Engineer: The target is UPF0342 protein lwe2240 from Listeria welshimeri serovar 6b: MAVNIYDLAHDLDKGIRETPEFLSLQDAYREVNENADAKAKFERFRDVQVTIQEKQMTGQEIDDETVNVAQEVAQEVQENELIVKLMEKEQAMSTIINDLNRIIMTPLQDLYNVSND

The starting antibody Fv, numbered sequentially along each chain, is: VH: QVQLVQSGAEVKKPGASVKVSCKASGYTFTDYAIHWVRQAPGQGLEWVGWINILKGRTFYAQKFRGRVTMTRDTSISTAYMELSRLRSDDTAVYYCARAALSYFGPSLEYWGRGTLVTVSS VL: QAVLTQPPSVSGAPGQRVTISCTGSSSKISKGSWIHWYQQLPGTAPKLLIYGNKFRASGVPDRFSGSKSGTSASLAITGLQAEDEADYYCQSLLLRENEVVFGGGTQLTVL

Computed backbone of the complex, before any changes:
């Protein structure tokens, strides 16, 4: 009987949703979004990061006002416990996703065995 | 697995140029920036510059502006650093590194093994 | 002159706790700056240990920890082991200059 790998992939999706790391991430995300001050600071932080990335990608200078805002917002998120918790849970989840990707790639790595060095 | 494989050691005379390559694998090359960092013998780490792989935009440390050119060839997932008008104090190991995509700015997650460039007369 | 200042060397006995400081120039490093830490074992490329002031990179033991207060950061190593003997660098981004900066490095000796 042939294994349907896409059914296994959907089972993995369900499994990920049940991990303590994902549940903790959901909780942290909800706590930020339910706190108006934390939500506003986190959204402003993300908006500033997008602006900076766009200027860097296009070679535009980042003016002093934008630098000052970015530094202020970065300090605000570092001082907010809800946002720091969210960032920590995002990292924990990212680690799991990276581990899963590594596992998924092992059949091809084993077959070719080209990265011994 | 993310790998950065660098070209071999180079010996150059003062006034020459060197071009070091950094071949990336195990990820989507255009999604991440590549940084170049050098280390003279017995010395600390010194940032040379970085390149946005998708757009080809570059940012060089002030010390190297006018002497360094960073490029990439996305068809072979390879980044390059060329340093011209070499001096004896350019003798160093030159590393390529991939910067993380994160809220925390560039942290250099994956490093090549380095390319020794020796400049001697 | 130095944007990130580290002690040139620190030492400790096996099992002890050591700290490595990274003092930021107030003109270039802000309270909102992020500090990253690298370990460089002899003859090898640097390895990311800590990013974003306090988050451990993948595979880094929990006896390594980072912290930041104001413009100064600290790397702490507890349960010191012989394999921890290496050079350690802090690093940040100078946002206005769009330049990466490293500290001068700290040589850790395990006695």

Analyst: Every structure and binding outcome here comes from computation rather than experiment.

Engineer: What does lysine in place of VH Arg57 do? In CDR-H2, the arginine only grazes target residues Gln56 to Gly59.

Analyst: It is predicted to be tolerated, with no gain, so the starting design remains the parent. Lysine skims the same stretch, and such loose contact probably discriminates little between positive side chains.

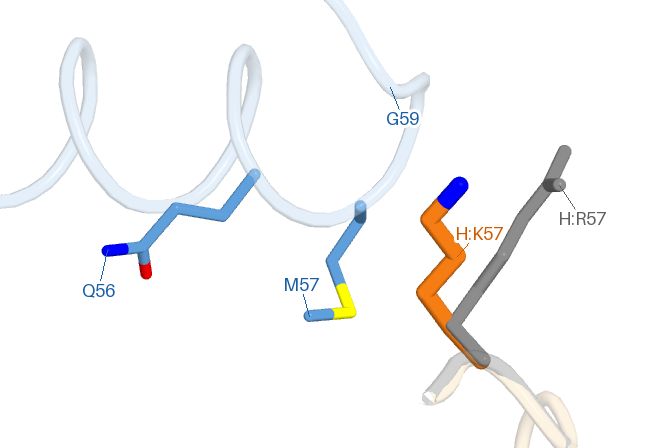
Lysine (orange) in place of VH Arg57 (gray, overlaid on the new pose), with target Gln56, Met57 and Gly59 in blue. Each close-up shows one of several predicted models, with close polar atoms joined by dashes; the text goes by what most predictions agree on, which may be fewer bonds.

Engineer: And leucine in place of VH Phe59, which rests against target Gln56?

Analyst: This is predicted to be tolerated, and the parent stays. Leucine makes no lasting contact and the pose shifts, suggesting that the ring is dispensable.

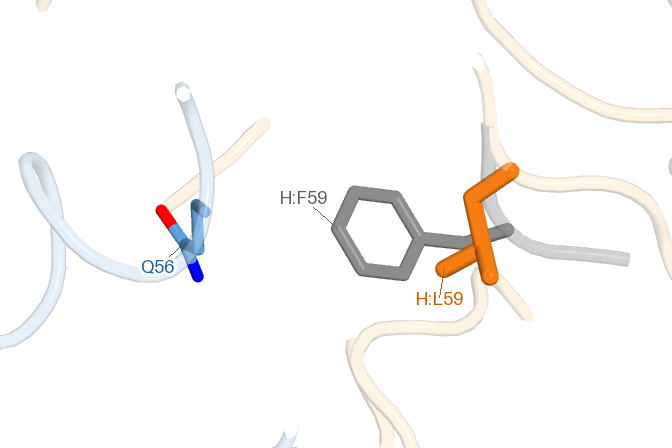
Leucine in place of VH Phe59, with target Gln56.

Engineer: In CDR-L1, VL Trp34 lies against target Gln78. What about phenylalanine in its place?

Analyst: That mutation is predicted to be damaging. Phenylalanine touches target Ala74 and Gln78, but VL Ser33 loses its backbone hydrogen bond to Gln78. The smaller ring may support the loop less well in this parent.

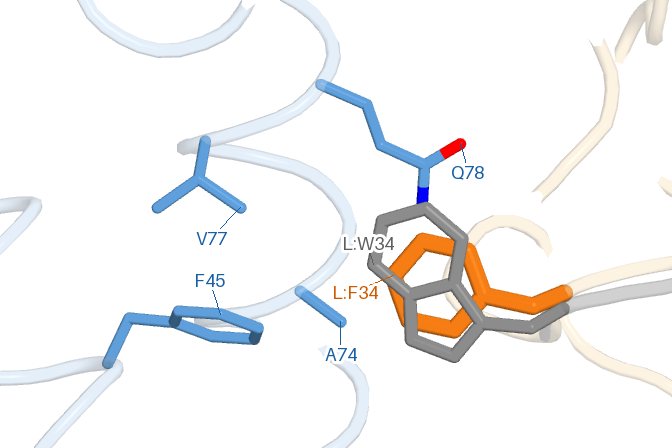
Phenylalanine in place of VL Trp34, with target Phe45, Ala74, Val77 and Gln78.

Engineer: How about glutamine in place of VL Trp34, facing that same target Gln78?

Analyst: It is predicted to be severely damaging. Glutamine hydrogen-bonds to Gln78, but the binder moves and VL Gly32 loses its backbone bond to that residue. A polar contact apparently cannot replace aromatic bulk.

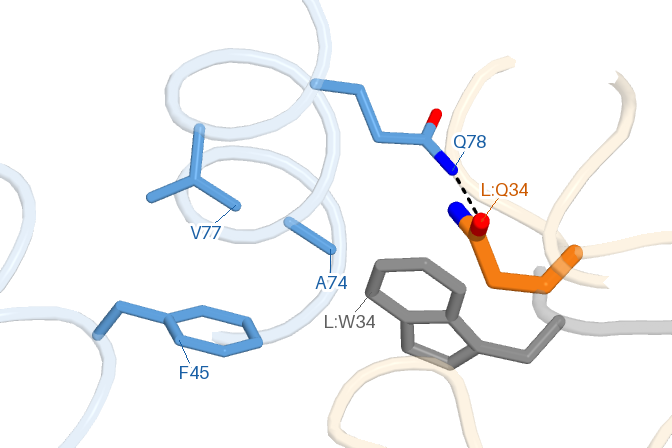
Glutamine in place of VL Trp34, with target Phe45, Ala74 and Gln78.

Engineer: One design combines tryptophan in place of VH Tyr103, leucine in place of VL Gly32 and serine in place of VL Trp34. The CDR-H3 tyrosine touches target Phe42, Phe45, Arg46 and Met87, while both VL residues meet target Gln78. How does it fare?

Analyst: The combination is predicted to be severely damaging. No reliable pose emerges, so contacts cannot explain the result or single out a mutation.

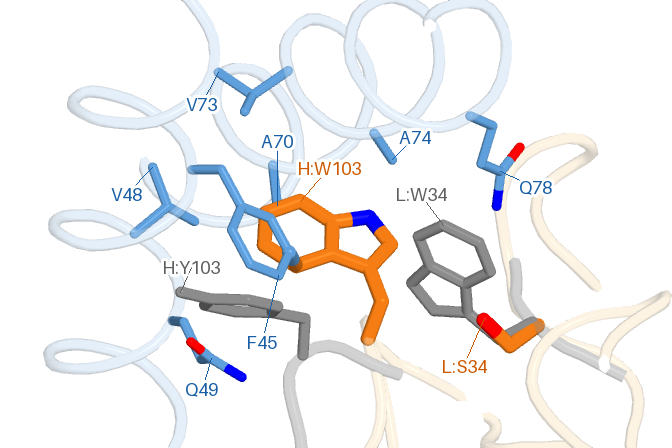
Tryptophan in place of VH Tyr103 and serine in place of VL Trp34, parent overlaid, with target Phe45, Gln49, Ala74 and Gln78.

Engineer: What about tyrosine in place of VL Arg96? This CDR-L3 arginine forms a salt bridge with target Asp64 and touches Val67.

Analyst: The swap is predicted to be damaging. Tyrosine touches both residues and hydrogen-bonds to Asp64, but a neutral side chain is probably a poorer partner for that carboxylate.

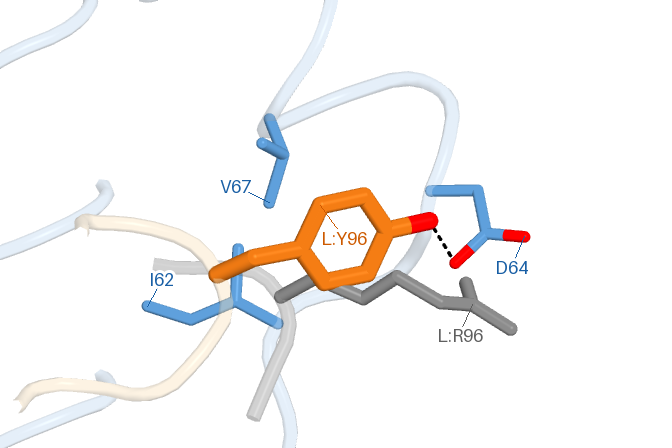
Tyrosine in place of VL Arg96, with target Ile62, Asp64 and Val67.

Engineer: And arginine in place of VH Tyr103, the ring against target Phe42, Phe45, Arg46 and Met87?

Analyst: It is predicted to be advantageous, and this design becomes the parent. Arginine still lies against target Phe42, Phe45 and Met87, adding hydrogen bonding to Gln49 and a salt bridge with Glu90. Its hydrocarbon stem and charged tip seem to suit a hydrophobic patch with polar neighbors.

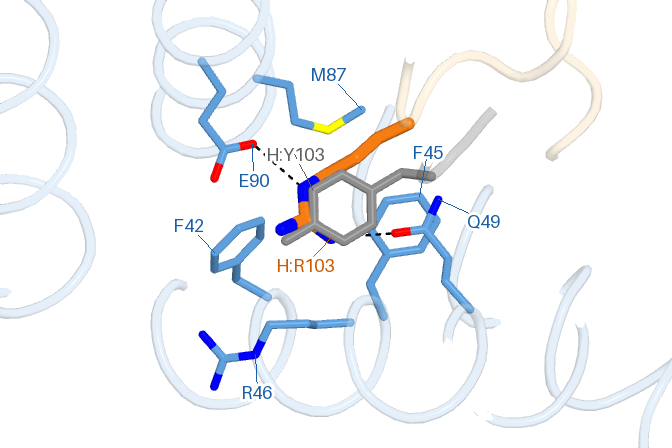
Arginine in place of VH Tyr103, with target Phe42, Phe45, Gln49, Met87 and Glu90.

Engineer: What follows from glutamine in place of VL Lys31, which leans on target Gln75?

Analyst: The change is predicted to be tolerated but is not kept. Glutamine retains the contact and adds a hydrogen bond, which may only repay the cost of displacing water.

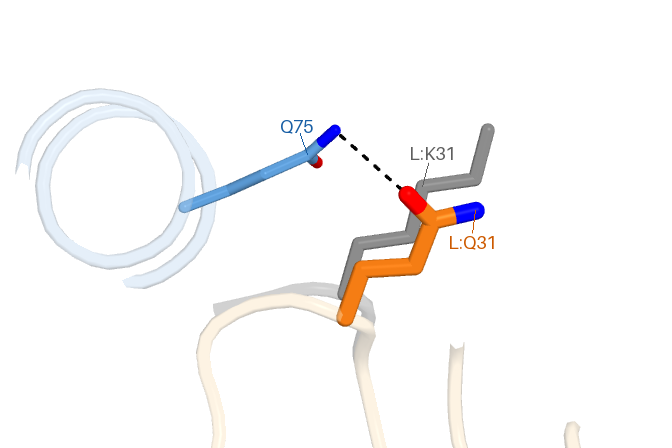
Glutamine in place of VL Lys31, with target Gln75.

Engineer: Consider valine in place of VH Asn52 with lysine in place of VH Arg57. In this parent both touch target Met57, and the arginine also meets Gly59 and hydrogen-bonds to the Gln56 backbone.

Analyst: Together they are predicted to be advantageous, and both carry forward. Valine sits against target Met57, while lysine only brushes Gly59. The pose shifts, bringing VL Trp34 against target Phe45 and Ala74, and VL Lys54 into a salt bridge with target Glu88. That reseating may account for the gain.

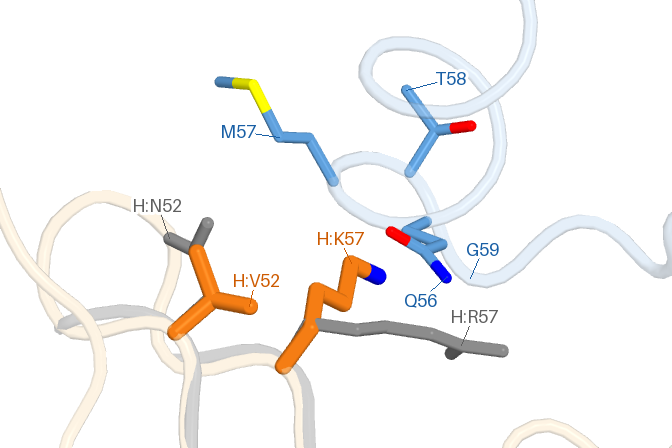
Valine in place of VH Asn52 and lysine in place of VH Arg57, previous parent overlaid, with target Gln56 to Gly59.

Engineer: What about threonine in place of VH Lys57, given its faint contact with target Gly59?

Analyst: Threonine is predicted to be tolerated, leaving the parent unchanged. It hydrogen-bonds to the target Met57 backbone, but the VL Lys54 salt bridge disappears, perhaps offsetting that.

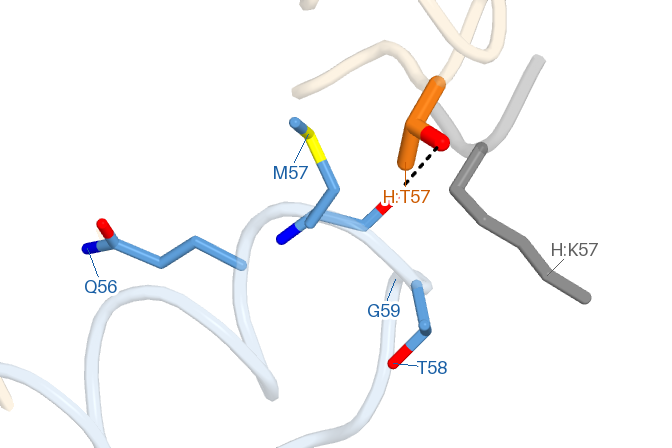
Threonine in place of VH Lys57, with target Gln56 to Gly59.

Engineer: And threonine in place of VL Trp34, which now covers target Phe45, Ala74, Val77 and Gln78?

Analyst: That is predicted to be severely damaging. Threonine hardly reaches Gln78, the pose moves, and VL Gly32 and Ser33 lose their backbone bonds to it. A large ring probably both covers this surface and positions the loop.

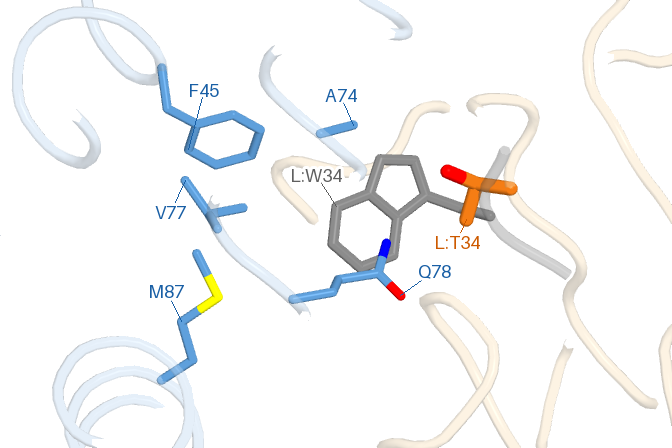
Threonine in place of VL Trp34, with target Phe45, Ala74, Val77 and Gln78.

Engineer: Take glutamine in place of VH Lys57 with valine in place of VH Phe104. The lysine grazes target Gly59, and the phenylalanine rests on target Met87.

Analyst: The pair is predicted to be tolerated, without displacing the parent. Glutamine settles against Gly59, while valine finds no stable contact. The Phe104 ring seems nonessential, though glutamine could be compensating.

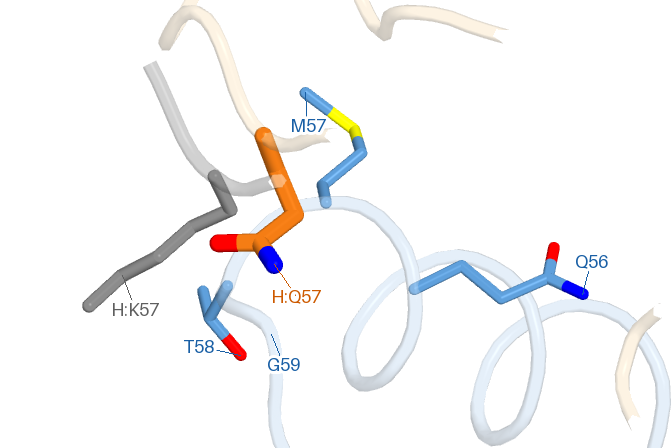
Glutamine in place of VH Lys57, with target Gln56 to Gly59.

Engineer: What happens with asparagine back in place of VH Val52, which contacts target Met57?

Analyst: The reversal is predicted to be damaging. Asparagine scarcely meets Met57, the pose shifts, and the added VL Trp34 contacts and VL Lys54 salt bridge are lost. This isolates valine's contribution to the earlier gain, probably as a better hydrophobic partner for methionine.

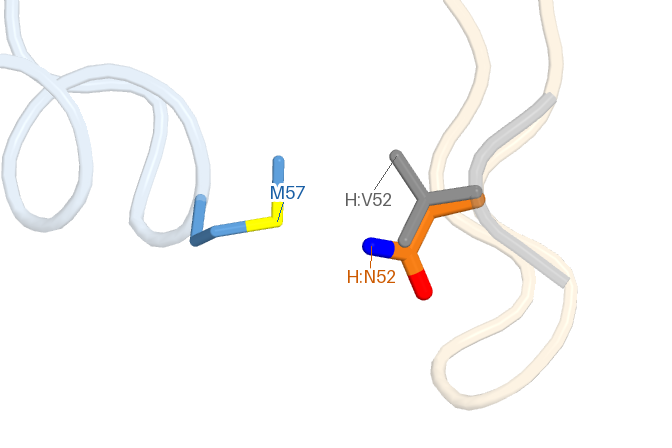
Asparagine in place of VH Val52, parent overlaid, with target Met57.

Engineer: Another design has phenylalanine in place of VL Trp34, phenylalanine in place of VL Leu93 and glutamine in place of VL Asn98. The tryptophan covers target Phe45, Ala74, Val77 and Gln78, the leucine skims target Gln56, and the asparagine hydrogen-bonds to it. What results?

Analyst: The set is predicted to be tolerated but is not adopted. VL Phe34 touches target Phe45, Ala74 and Gln78, while VL Phe93 remains peripheral. VL Gln98 keeps the hydrogen bond and reaches target Ile62. Since phenylalanine at VL 34 fares worse alone in the starting design, the newer parent or the accompanying mutations may accommodate it.

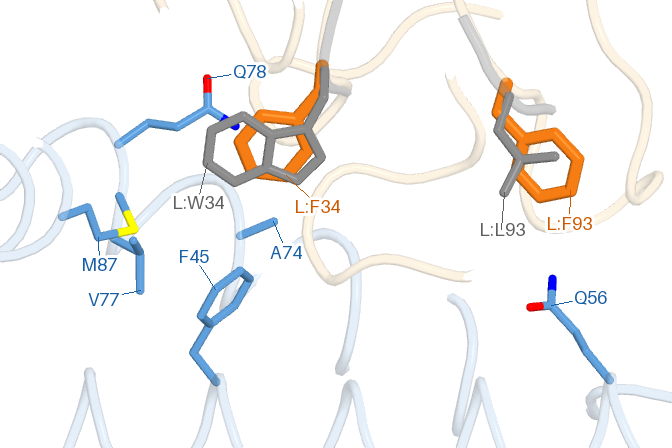
Phenylalanine in place of both VL Trp34 and VL Leu93, with target Phe45, Gln56, Ala74 and Gln78.

Engineer: How about valine in place of VH Lys57, at the fringe of target Gly59?

Analyst: It too is predicted to be tolerated, and the parent stands. Valine contacts Gly59, but this position appears largely indifferent to side-chain chemistry.

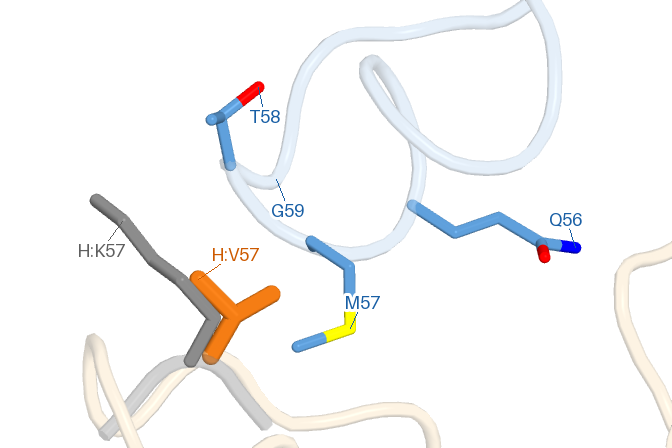
Valine in place of VH Lys57, with target Gln56 to Gly59.

Engineer: And glutamine in place of VL Gly32, whose backbone hydrogen-bonds to target Gln78?

Analyst: This mutation is predicted to be severely damaging. Glutamine touches target Gln71 and hydrogen-bonds to Gln75, but VL Ser30 and Lys31 lose their contacts there. The backbone bonds from VL positions 32 and 33 to target Gln78 also vanish. Glycine's small size or flexibility probably lets the loop fit the helix.

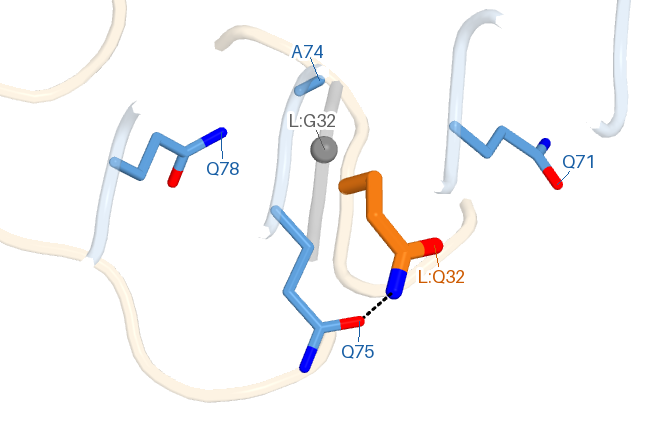
Glutamine in place of VL Gly32, with target Gln71, Ala74, Gln75 and Gln78.

Engineer: What about threonine in place of VH Phe59, arginine in place of VL Lys54 and tyrosine in place of VL Phe55? VH Phe59 now touches target Gly59. In CDR-L2, the lysine pairs with target Glu88, and the phenylalanine lies on target Met87, Glu88 and Gln91.

Analyst: The combination is predicted to be slightly advantageous and is kept. Threonine has no persistent contact, arginine keeps the salt bridge and reaches target Val84, and tyrosine preserves the ring's contacts. The Val84 contact may help, but no mutation can be credited separately.

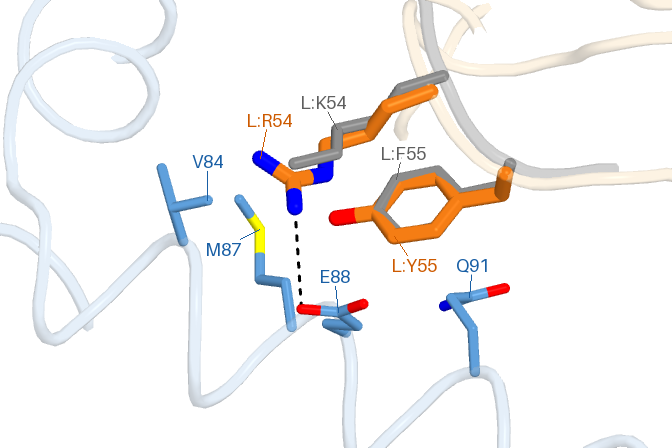
Arginine in place of VL Lys54 and tyrosine in place of VL Phe55, with target Val84, Met87, Glu88 and Gln91.

Engineer: Which design is best overall?

Analyst: That last one, which is predicted to bind far better than the start and has a confidently modelled interface. It carries VH Val52, Lys57, Thr59 and Arg103, with VL Arg54 and Tyr55: VH: QVQLVQSGAEVKKPGASVKVSCKASGYTFTDYAIHWVRQAPGQGLEWVGWIVILKGKTTYAQKFRGRVTMTRDTSISTAYMELSRLRSDDTAVYYCARAALSRFGPSLEYWGRGTLVTVSS VL: QAVLTQPPSVSGAPGQRVTISCTGSSSKISKGSWIHWYQQLPGTAPKLLIYGNRYRASGVPDRFSGSKSGTSASLAITGLQAEDEADYYCQSLLLRENEVVFGGGTQLTVL

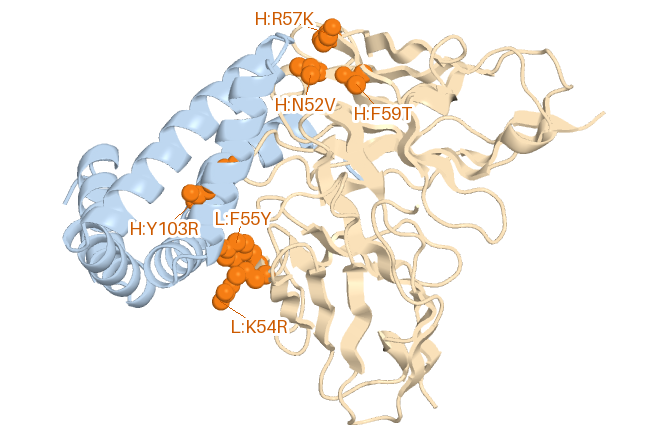
The final complex, with the target pale blue, the binder pale orange and side chains that differ from the start as orange spheres.

Engineer: So what does this target want from a binder?

Analyst: The predictions favor a CDR-L1 fitted closely around target Gln78, with glycine at VL 32, backbone hydrogen bonds from VL 32 and 33, and tryptophan at VL 34 covering target Phe45, Ala74 and Val77. They favor positive side chains opposite the target's acids: VH Arg103 at Glu90, VL Arg96 at Asp64, and lysine or arginine at VL 54 facing Glu88. Target Met57 is better matched by hydrophobic valine than by asparagine at VH 52. VH 57 and 59 are permissive.

The things to avoid are small or polar replacements for VL Trp34, added bulk at VL Gly32 and loss of the VL Arg96 charge. In these models, a new side-chain hydrogen bond does not make up for disturbing the loop's backbone contacts with target Gln78.